User: The target is CinA C-terminal domain-containing protein: MLDVPAALIAQMGSVSEEVAGAMATGALGSSNAHVAVSTTGIAGPTGAVPGKPVGTVCFGWANADTVHTERLVFSGDRRAVREQTVIHALQGLLRFIN

The starting nanobody, numbered sequentially along its chain: QVQLQESGGGLVQAGGSLRLSCAVSGSFDSILLMDWYRQAPGKQRELVASLTRDGSTNYADSVKGRFTITRDNAKNTVYLQMNSLKPEDTAVYYCHAIAEFEGGALLLLAYWGQGTQVTVSS

The predicted pose of the binder on its target:
């Protein structure tokens, strides 16, 4: 299990850098992986809330020593948002390990 | 859980060939992407070849036409066939995998093997 605190989700929302960081840390801790990456976002067409438009995606990258998070807003439809999310997550894994 | 074990490295003369193997134990079906990286002394790791679950491949410009990445699903193994080897290919070669955590595409895990040395003599 990821061990993401329910209070964190309630306070920050499931689409947040804080939740993304906690998910990456939790996945790393529940596995024998060297790095974990998490994403949580609003791919659309609906799901926007104040301050988080459709296209908002939060990322977490974690290794044994550090956690890095990021928030981006991607353009395009649901498919484009999802594709950009995967590409960005993978690019971040490469930069994170170097 | 996923574990990667490389084999097939060694010493070879320039112009020769080697085939590297990366045996996967654990959840092979969770793997989305298998890569080979290499690291020469004093340099950062660099991507050599990639293979997605759907069969798409990508290669670094320095190895295109010489190296081929393939997969044998029956043996849970990914291969790197290296032909026309050059001294510049001398490096530790690492197998790398990106897997889904618990079947979810929102959460990805990265795994590395221990590496296998390839030395190409001139």

Advisor: All structures and effects of changes described here are computed predictions, not measurements.

User: Should I worry that p.Asn58Lys/p.Leu106Ile/p.Ala110Ser in the binder might wreck binding?

Advisor: Yes, binding is predicted to worsen. In the starting binder, CDR3 residues Leu106 and Ala110 hydrogen-bond to the target's backbone, while Asn58 in CDR2 has no lasting contact. The variant cannot be placed reliably, so contacts cannot explain the loss.

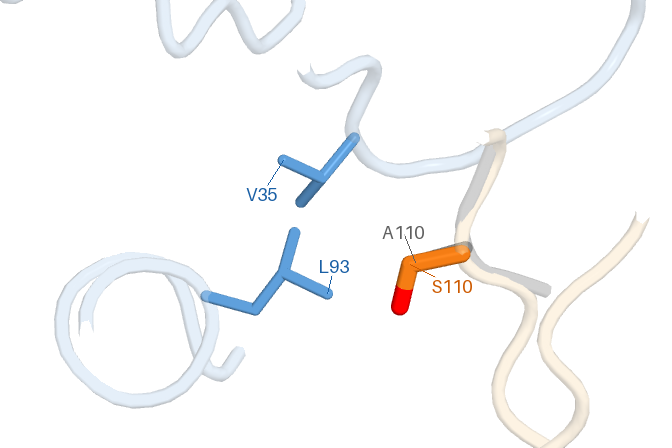
The p.Ala110Ser change, with the old side chain gray, the new one orange, and target Val35 and Leu93 blue. Dashes in these pictures mark polar contacts in a single prediction; the text goes by what most predictions agree on, which may be fewer bonds.

User: Does p.Phe101Thr/p.Leu106Glu/p.Leu107Phe improve affinity?

Advisor: No, predicted affinity drops. Binder Phe101 originally rests against target Leu2, Ala27 and Ser30, and binder Leu107 against target Leu2, Met23 and Ser38. A more polar loop may suit this largely nonpolar surface poorly, but the variant's position is uncertain.

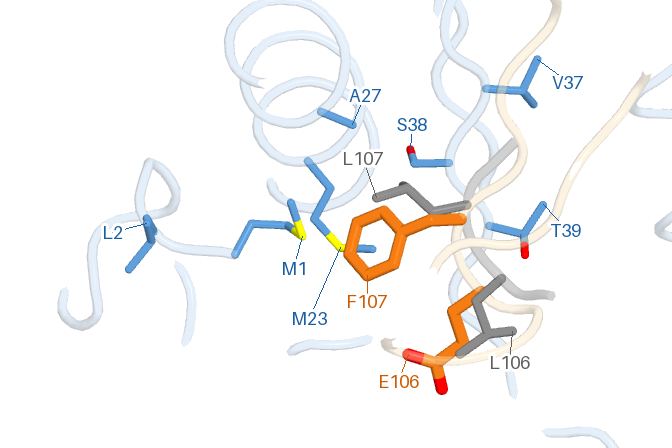
The p.Leu106Glu/p.Leu107Phe changes with target Leu2, Met23, Ser38 and Thr39.

User: I need something at least as good as the running best. Does p.Leu106Val clear that bar?

Advisor: Yes, it roughly matches it in predicted binding. Valine keeps leucine's hydrogen bonds to target Thr39, probably because they use the binder's backbone. The starting design remains the running best.

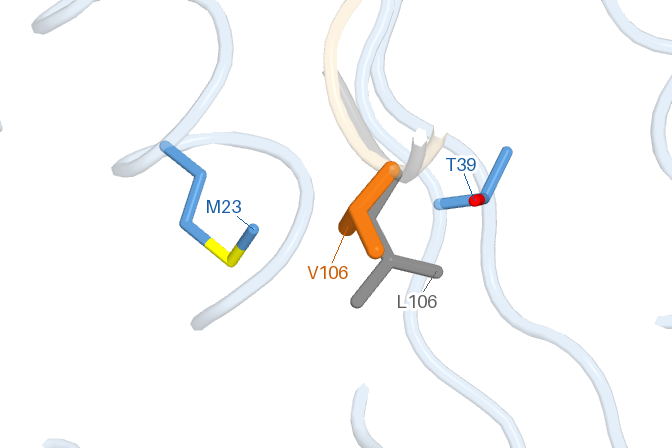
The p.Leu106Val change with target Met23 and Thr39.

User: Is p.Glu100Met bad news for binding?

Advisor: No, it's good news, with a large predicted gain. This CDR3 glutamate has no stable partner, whereas methionine reaches Val86 on a target helix. A flexible, uncharged side chain plausibly suits that hydrophobic spot. Binder His96 also gains a hydrogen bond to target His34 and contact with target Ile97, although binder Phe101 loses some packing. Met100 is carried forward.

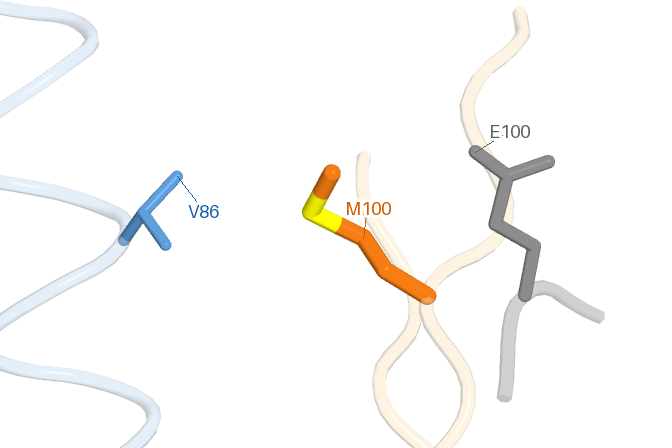
The p.Glu100Met change with target Val86.

User: I'm worried p.Ala110Ser might damage binding. Should I be?

Advisor: Yes, binding is predicted to worsen sharply. Serine keeps the backbone pairing with target His34 and Val35, but its packing shifts from the former to the latter. Binder His96 loses its hold on target His34, and binder Tyr37 leaves target Ile97, suggesting that the added hydroxyl unsettles these neighbors.

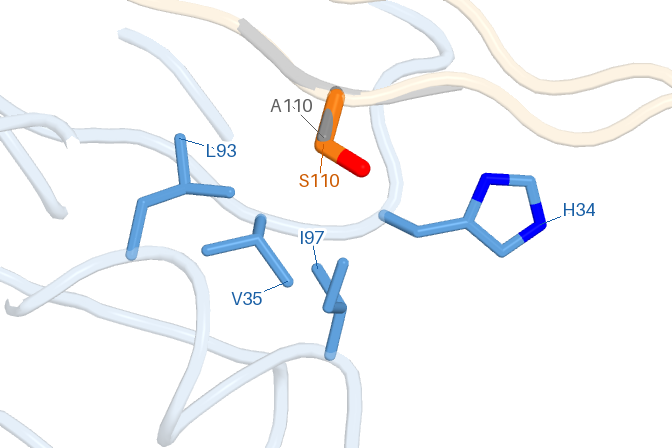
The p.Ala110Ser change with target His34, Val35, Leu93 and Ile97.

User: Does p.Ile98Phe/p.Leu106Asn/p.Leu108Glu raise affinity?

Advisor: No, computed affinity falls steeply. In the running best, binder Leu108 nestles among target Val37, Ala89, Leu90 and Leu93, and binder Ile98 shares those leucines. Burying a charge there is probably costly, but no change is isolated and no dependable arrangement emerges.

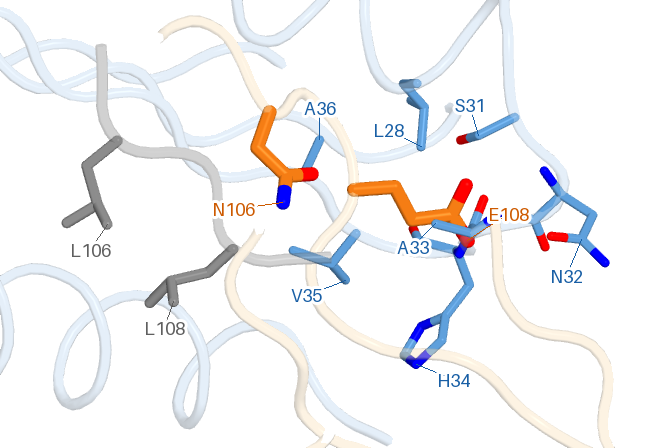
The p.Leu106Asn/p.Leu108Glu changes, laid onto the earlier design's pose, with target Ala33, His34 and Val35.

User: Is p.Ala110Ile at least as good as the running best?

Advisor: No, it is predicted to fall far short. Isoleucine preserves the backbone bonds and touches target Val35 and Leu93, but binder His96 loses target His34 and Ile97. Since polar serine does something similar, extra size may be the difficulty in this setting.

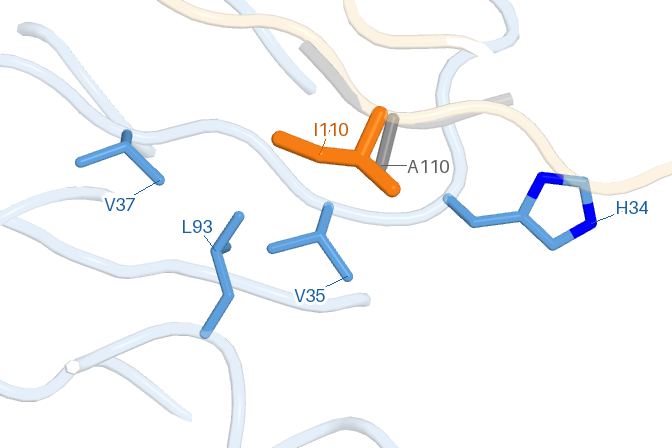
The p.Ala110Ile change with target His34, Val35, Val37 and Leu93.

User: Would p.His96Gly/p.Leu106Ser/p.Leu109Ile be bad news?

Advisor: Yes, very bad news for modelled binding. Glycine gives up histidine's contacts with target His34 and Ile97. Serine still bonds to target Thr39, but both it and binder Met100 lose target Val86. Binder Ile109 covers target Ala33 and Ala36 as leucine does, so the other changes look likelier causes.

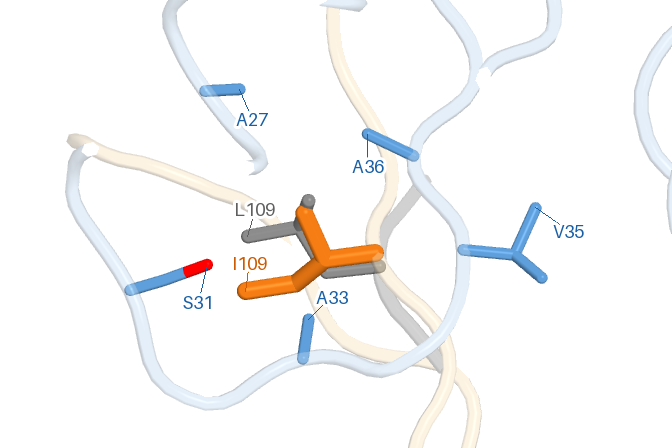
The p.Leu109Ile change with target Ala27, Ala33 and Ala36.

User: Should I worry about p.Leu32Tyr/p.Leu33Ile/p.Leu107Met spoiling binding?

Advisor: No, it is predicted to enhance it. Neither CDR1 leucine has a consistent contact, but binder Tyr32 lies against target Leu90, which binder Ile33 just grazes. Binder Met107 keeps target Ala27 and Ser38 and adds target Leu2. Wider hydrophobic coverage may explain the gain, though the credit cannot be divided. All three changes join the running best.

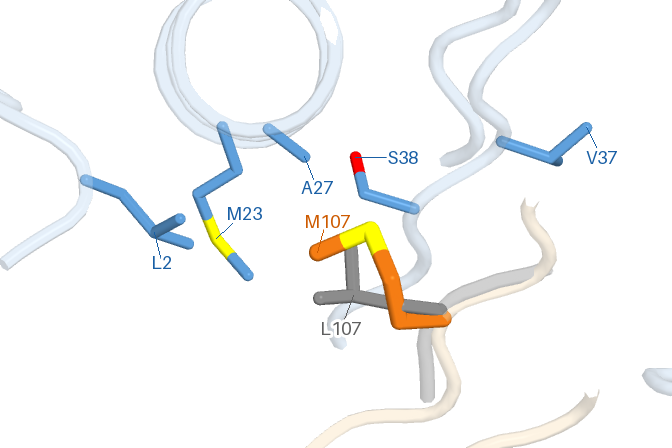
The p.Leu107Met change with target Leu2, Ala27 and Ser38.

User: Is affinity any higher with p.His96Asn/p.Leu106Asp/p.Tyr111Asp?

Advisor: No, it is expected to drop greatly. Charges replace binder Leu106, which meets target Thr39, Thr85 and Val86, and binder Tyr111, which covers target Asn32 and Ala33. The histidine that bonds to target His34 goes too. Lost packing is plausible, but the variant has no trustworthy placement to confirm it.

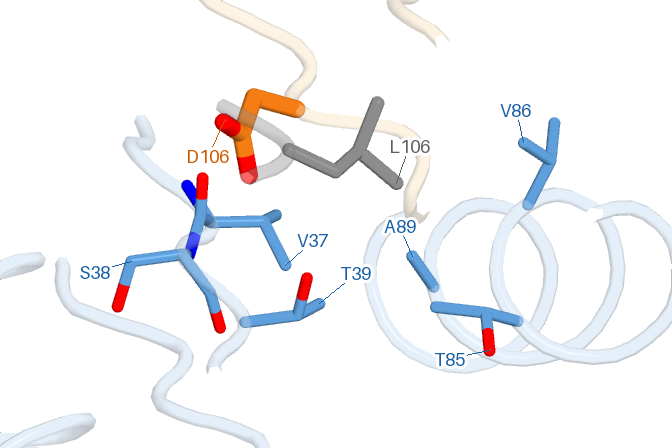
The p.Leu106Asp change, laid onto the earlier design's pose, with target Thr39, Thr85 and Val86.

User: Does p.Leu106Ile alone measure up to the running best?

Advisor: Yes, predicted binding is about equal. Isoleucine keeps the bonds to target Thr39 and contact with Val86, trading packing against target Thr39 and Thr85 for Arg82. The backbones of binder Gly103 and Gly104 also bond to that arginine, while binder Met107 loses target Ala27. These shifts may cancel out, and the change is not kept.

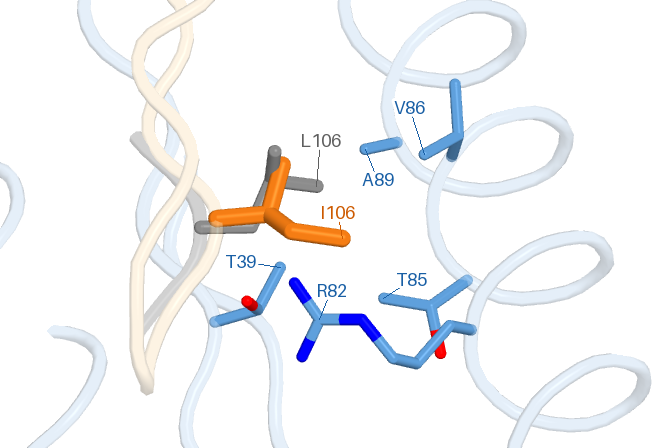
The p.Leu106Ile change with target Thr39, Arg82 and Val86.

User: Is p.Ile33Val/p.His96Phe/p.Tyr111Leu bad news for the binder?

Advisor: Yes, predicted binding is far weaker. Binder Phe96 touches target Ile97 but loses target His34, and binder Val33 no longer brushes target Leu90. Binder Leu111 still meets target Asn32 and Ala33, though without a broad ring. Any of these could contribute.

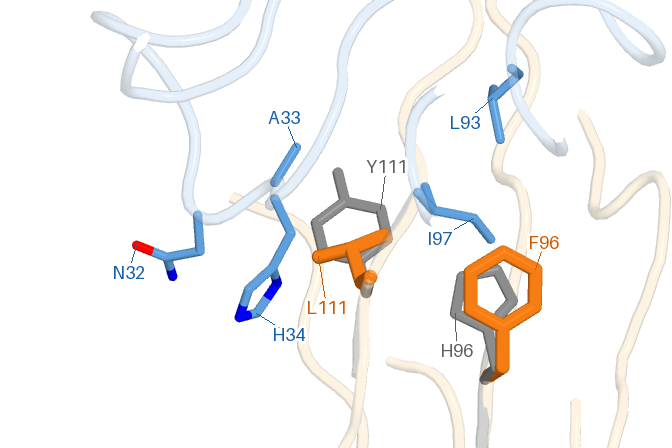
The p.His96Phe/p.Tyr111Leu changes with target Asn32, Ala33, His34 and Ile97.

User: Should p.Ala110Ser worry me on the current running best?

Advisor: Yes, binding is predicted to worsen. Packing again moves from target His34 to Val35, and binder His96 loses its hydrogen bond. Binder Tyr32 and Tyr37 also slip off target Leu90 and Ile97, respectively. Serine seems a poor companion for binder His96.

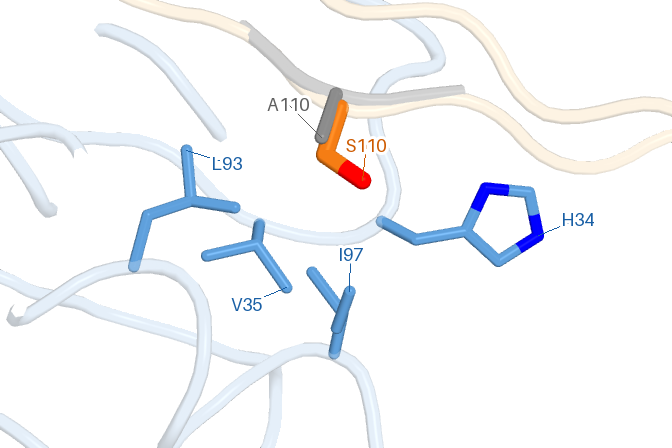
The p.Ala110Ser change with target His34, Val35, Leu93 and Ile97.

User: Does p.Ala105Gly/p.Leu108Val/p.Ala110Asp improve affinity?

Advisor: No, modelled affinity drops heavily. Binder Ala105 only skims the target, but valine shortens the well-surrounded binder Leu108, and aspartate would bring a charge beside target Leu93. Those are only possible causes, since the variant's docking is unresolved.

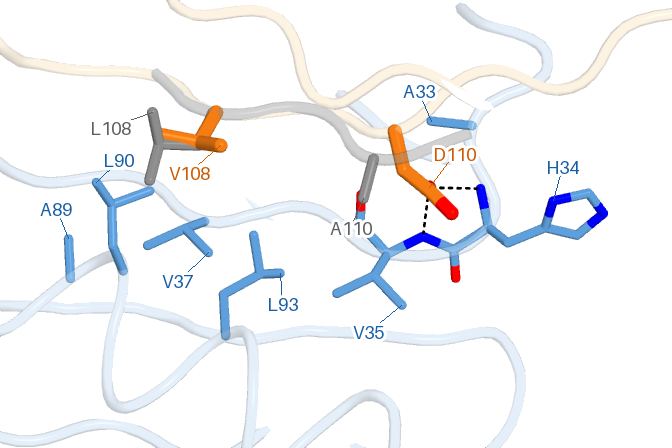
The p.Leu108Val/p.Ala110Asp changes with target Val35, Val37, Leu90 and Leu93.

User: Does p.Leu106Ile/p.Met107Val/p.Ala110Ser clear the bar set by the running best?

Advisor: No, it is predicted to fall short. Binder Val107 hardly reaches target Leu2, Ala27 and Ser38, which methionine covers, and binder Ile106 packs only against target Arg82. Binder His96 again loses target His34, so both the shorter valine and the serine may contribute.

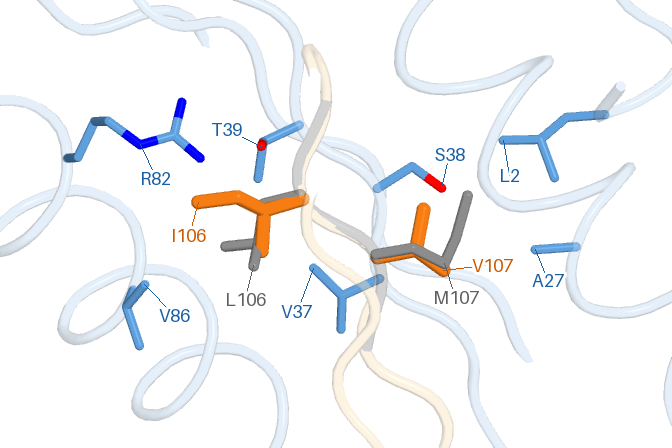
The p.Leu106Ile/p.Met107Val changes with target Leu2, Ala27, Ser38 and Arg82.

User: Would p.Tyr111Asn be bad news for binding?

Advisor: Yes, the predicted loss is large. Tyrosine lies across target Asn32 and Ala33. Asparagine keeps the alanine contact and adds a hydrogen bond to its backbone, but leaves target Asn32. The ring's broad surface appears to be worth more than that bond.

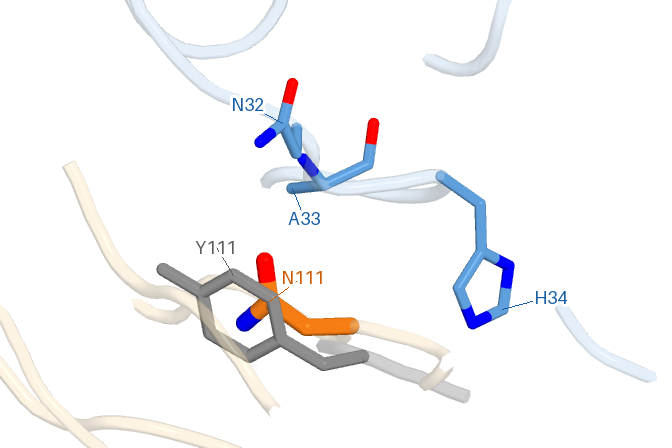
The p.Tyr111Asn change with target Asn32, Ala33 and His34.

User: I'm worried p.His96Tyr/p.Leu106Ile/p.Ala110Ser might wreck binding. Should I be?

Advisor: No, it is predicted to enhance it, and all three changes are kept. Binder Tyr96 retains target Ile97 while giving up target His34. Binder Ser110 trades alanine's packing for another hydrogen bond to the backbone of target Val35, and binder Ile106 meets target Arg82, Thr85 and Val86. The binder's framework residues Gln44 and Arg45 also reach target Asn98.

Serine alone is unfavorable and isoleucine alone is neutral, so tyrosine may create a setting that accommodates serine. It is never tested alone, however, so the gain belongs to the combination.

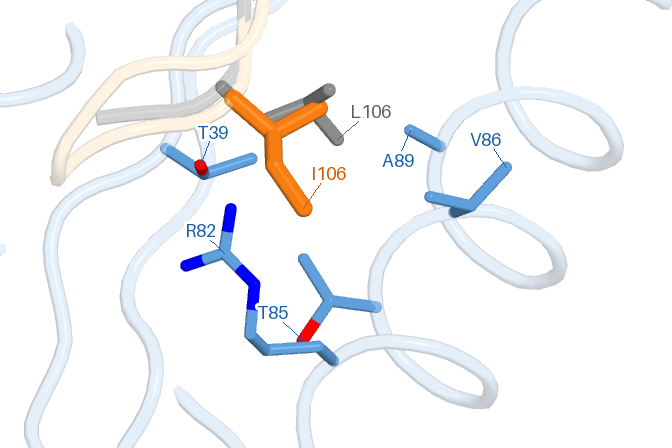
The p.Leu106Ile change with target Thr39, Arg82, Thr85 and Val86.

User: Which design is best overall?

Advisor: That last variant, which is predicted to bind far better than the start. It carries p.Leu32Tyr/p.Leu33Ile/p.His96Tyr/p.Glu100Met/p.Leu106Ile/p.Leu107Met/p.Ala110Ser.

Its sequence: QVQLQESGGGLVQAGGSLRLSCAVSGSFDSIYIMDWYRQAPGKQRELVASLTRDGSTNYADSVKGRFTITRDNAKNTVYLQMNSLKPEDTAVYYCYAIAMFEGGAIMLLSYWGQGTQVTVSS

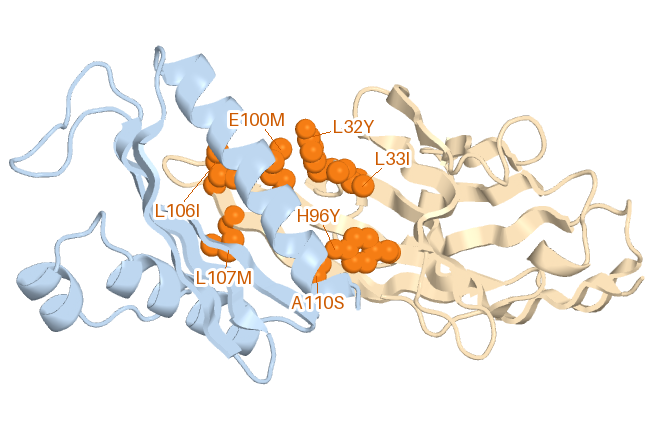
The final complex, with the target pale blue, the binder pale orange and side chains that differ from the start as orange spheres.

User: What does this target want from a binder?

Advisor: The predictions favor a CDR3 that pairs with a target strand, with binder positions 106, 108 and 110 bonding backbone to backbone with target Thr39, Val37, Val35 and His34.

Around that pairing, they favor hydrophobic side chains. Binder Ile98, Met100, Leu108 and leucine or isoleucine at 106 cover the target helix bearing Val86, Leu90 and Leu93, with Tyr32 and Ile33 joining from CDR1. Binder Met107 reaches target Leu2 and Ala27, while binder Tyr111 covers target Asn32 and Ala33. Single changes give clear support to methionine at 100 and tyrosine at 111.

Binder position 110 does best small: alanine alongside His96, or serine alongside Tyr96 and Ile106. The predictions argue against bulk at 110 and losing the ring at 111. Less certainly, because the changes come in groups, they also argue against acidic residues at 106, 108 or 110 and shorter side chains at 96, 107 or 108.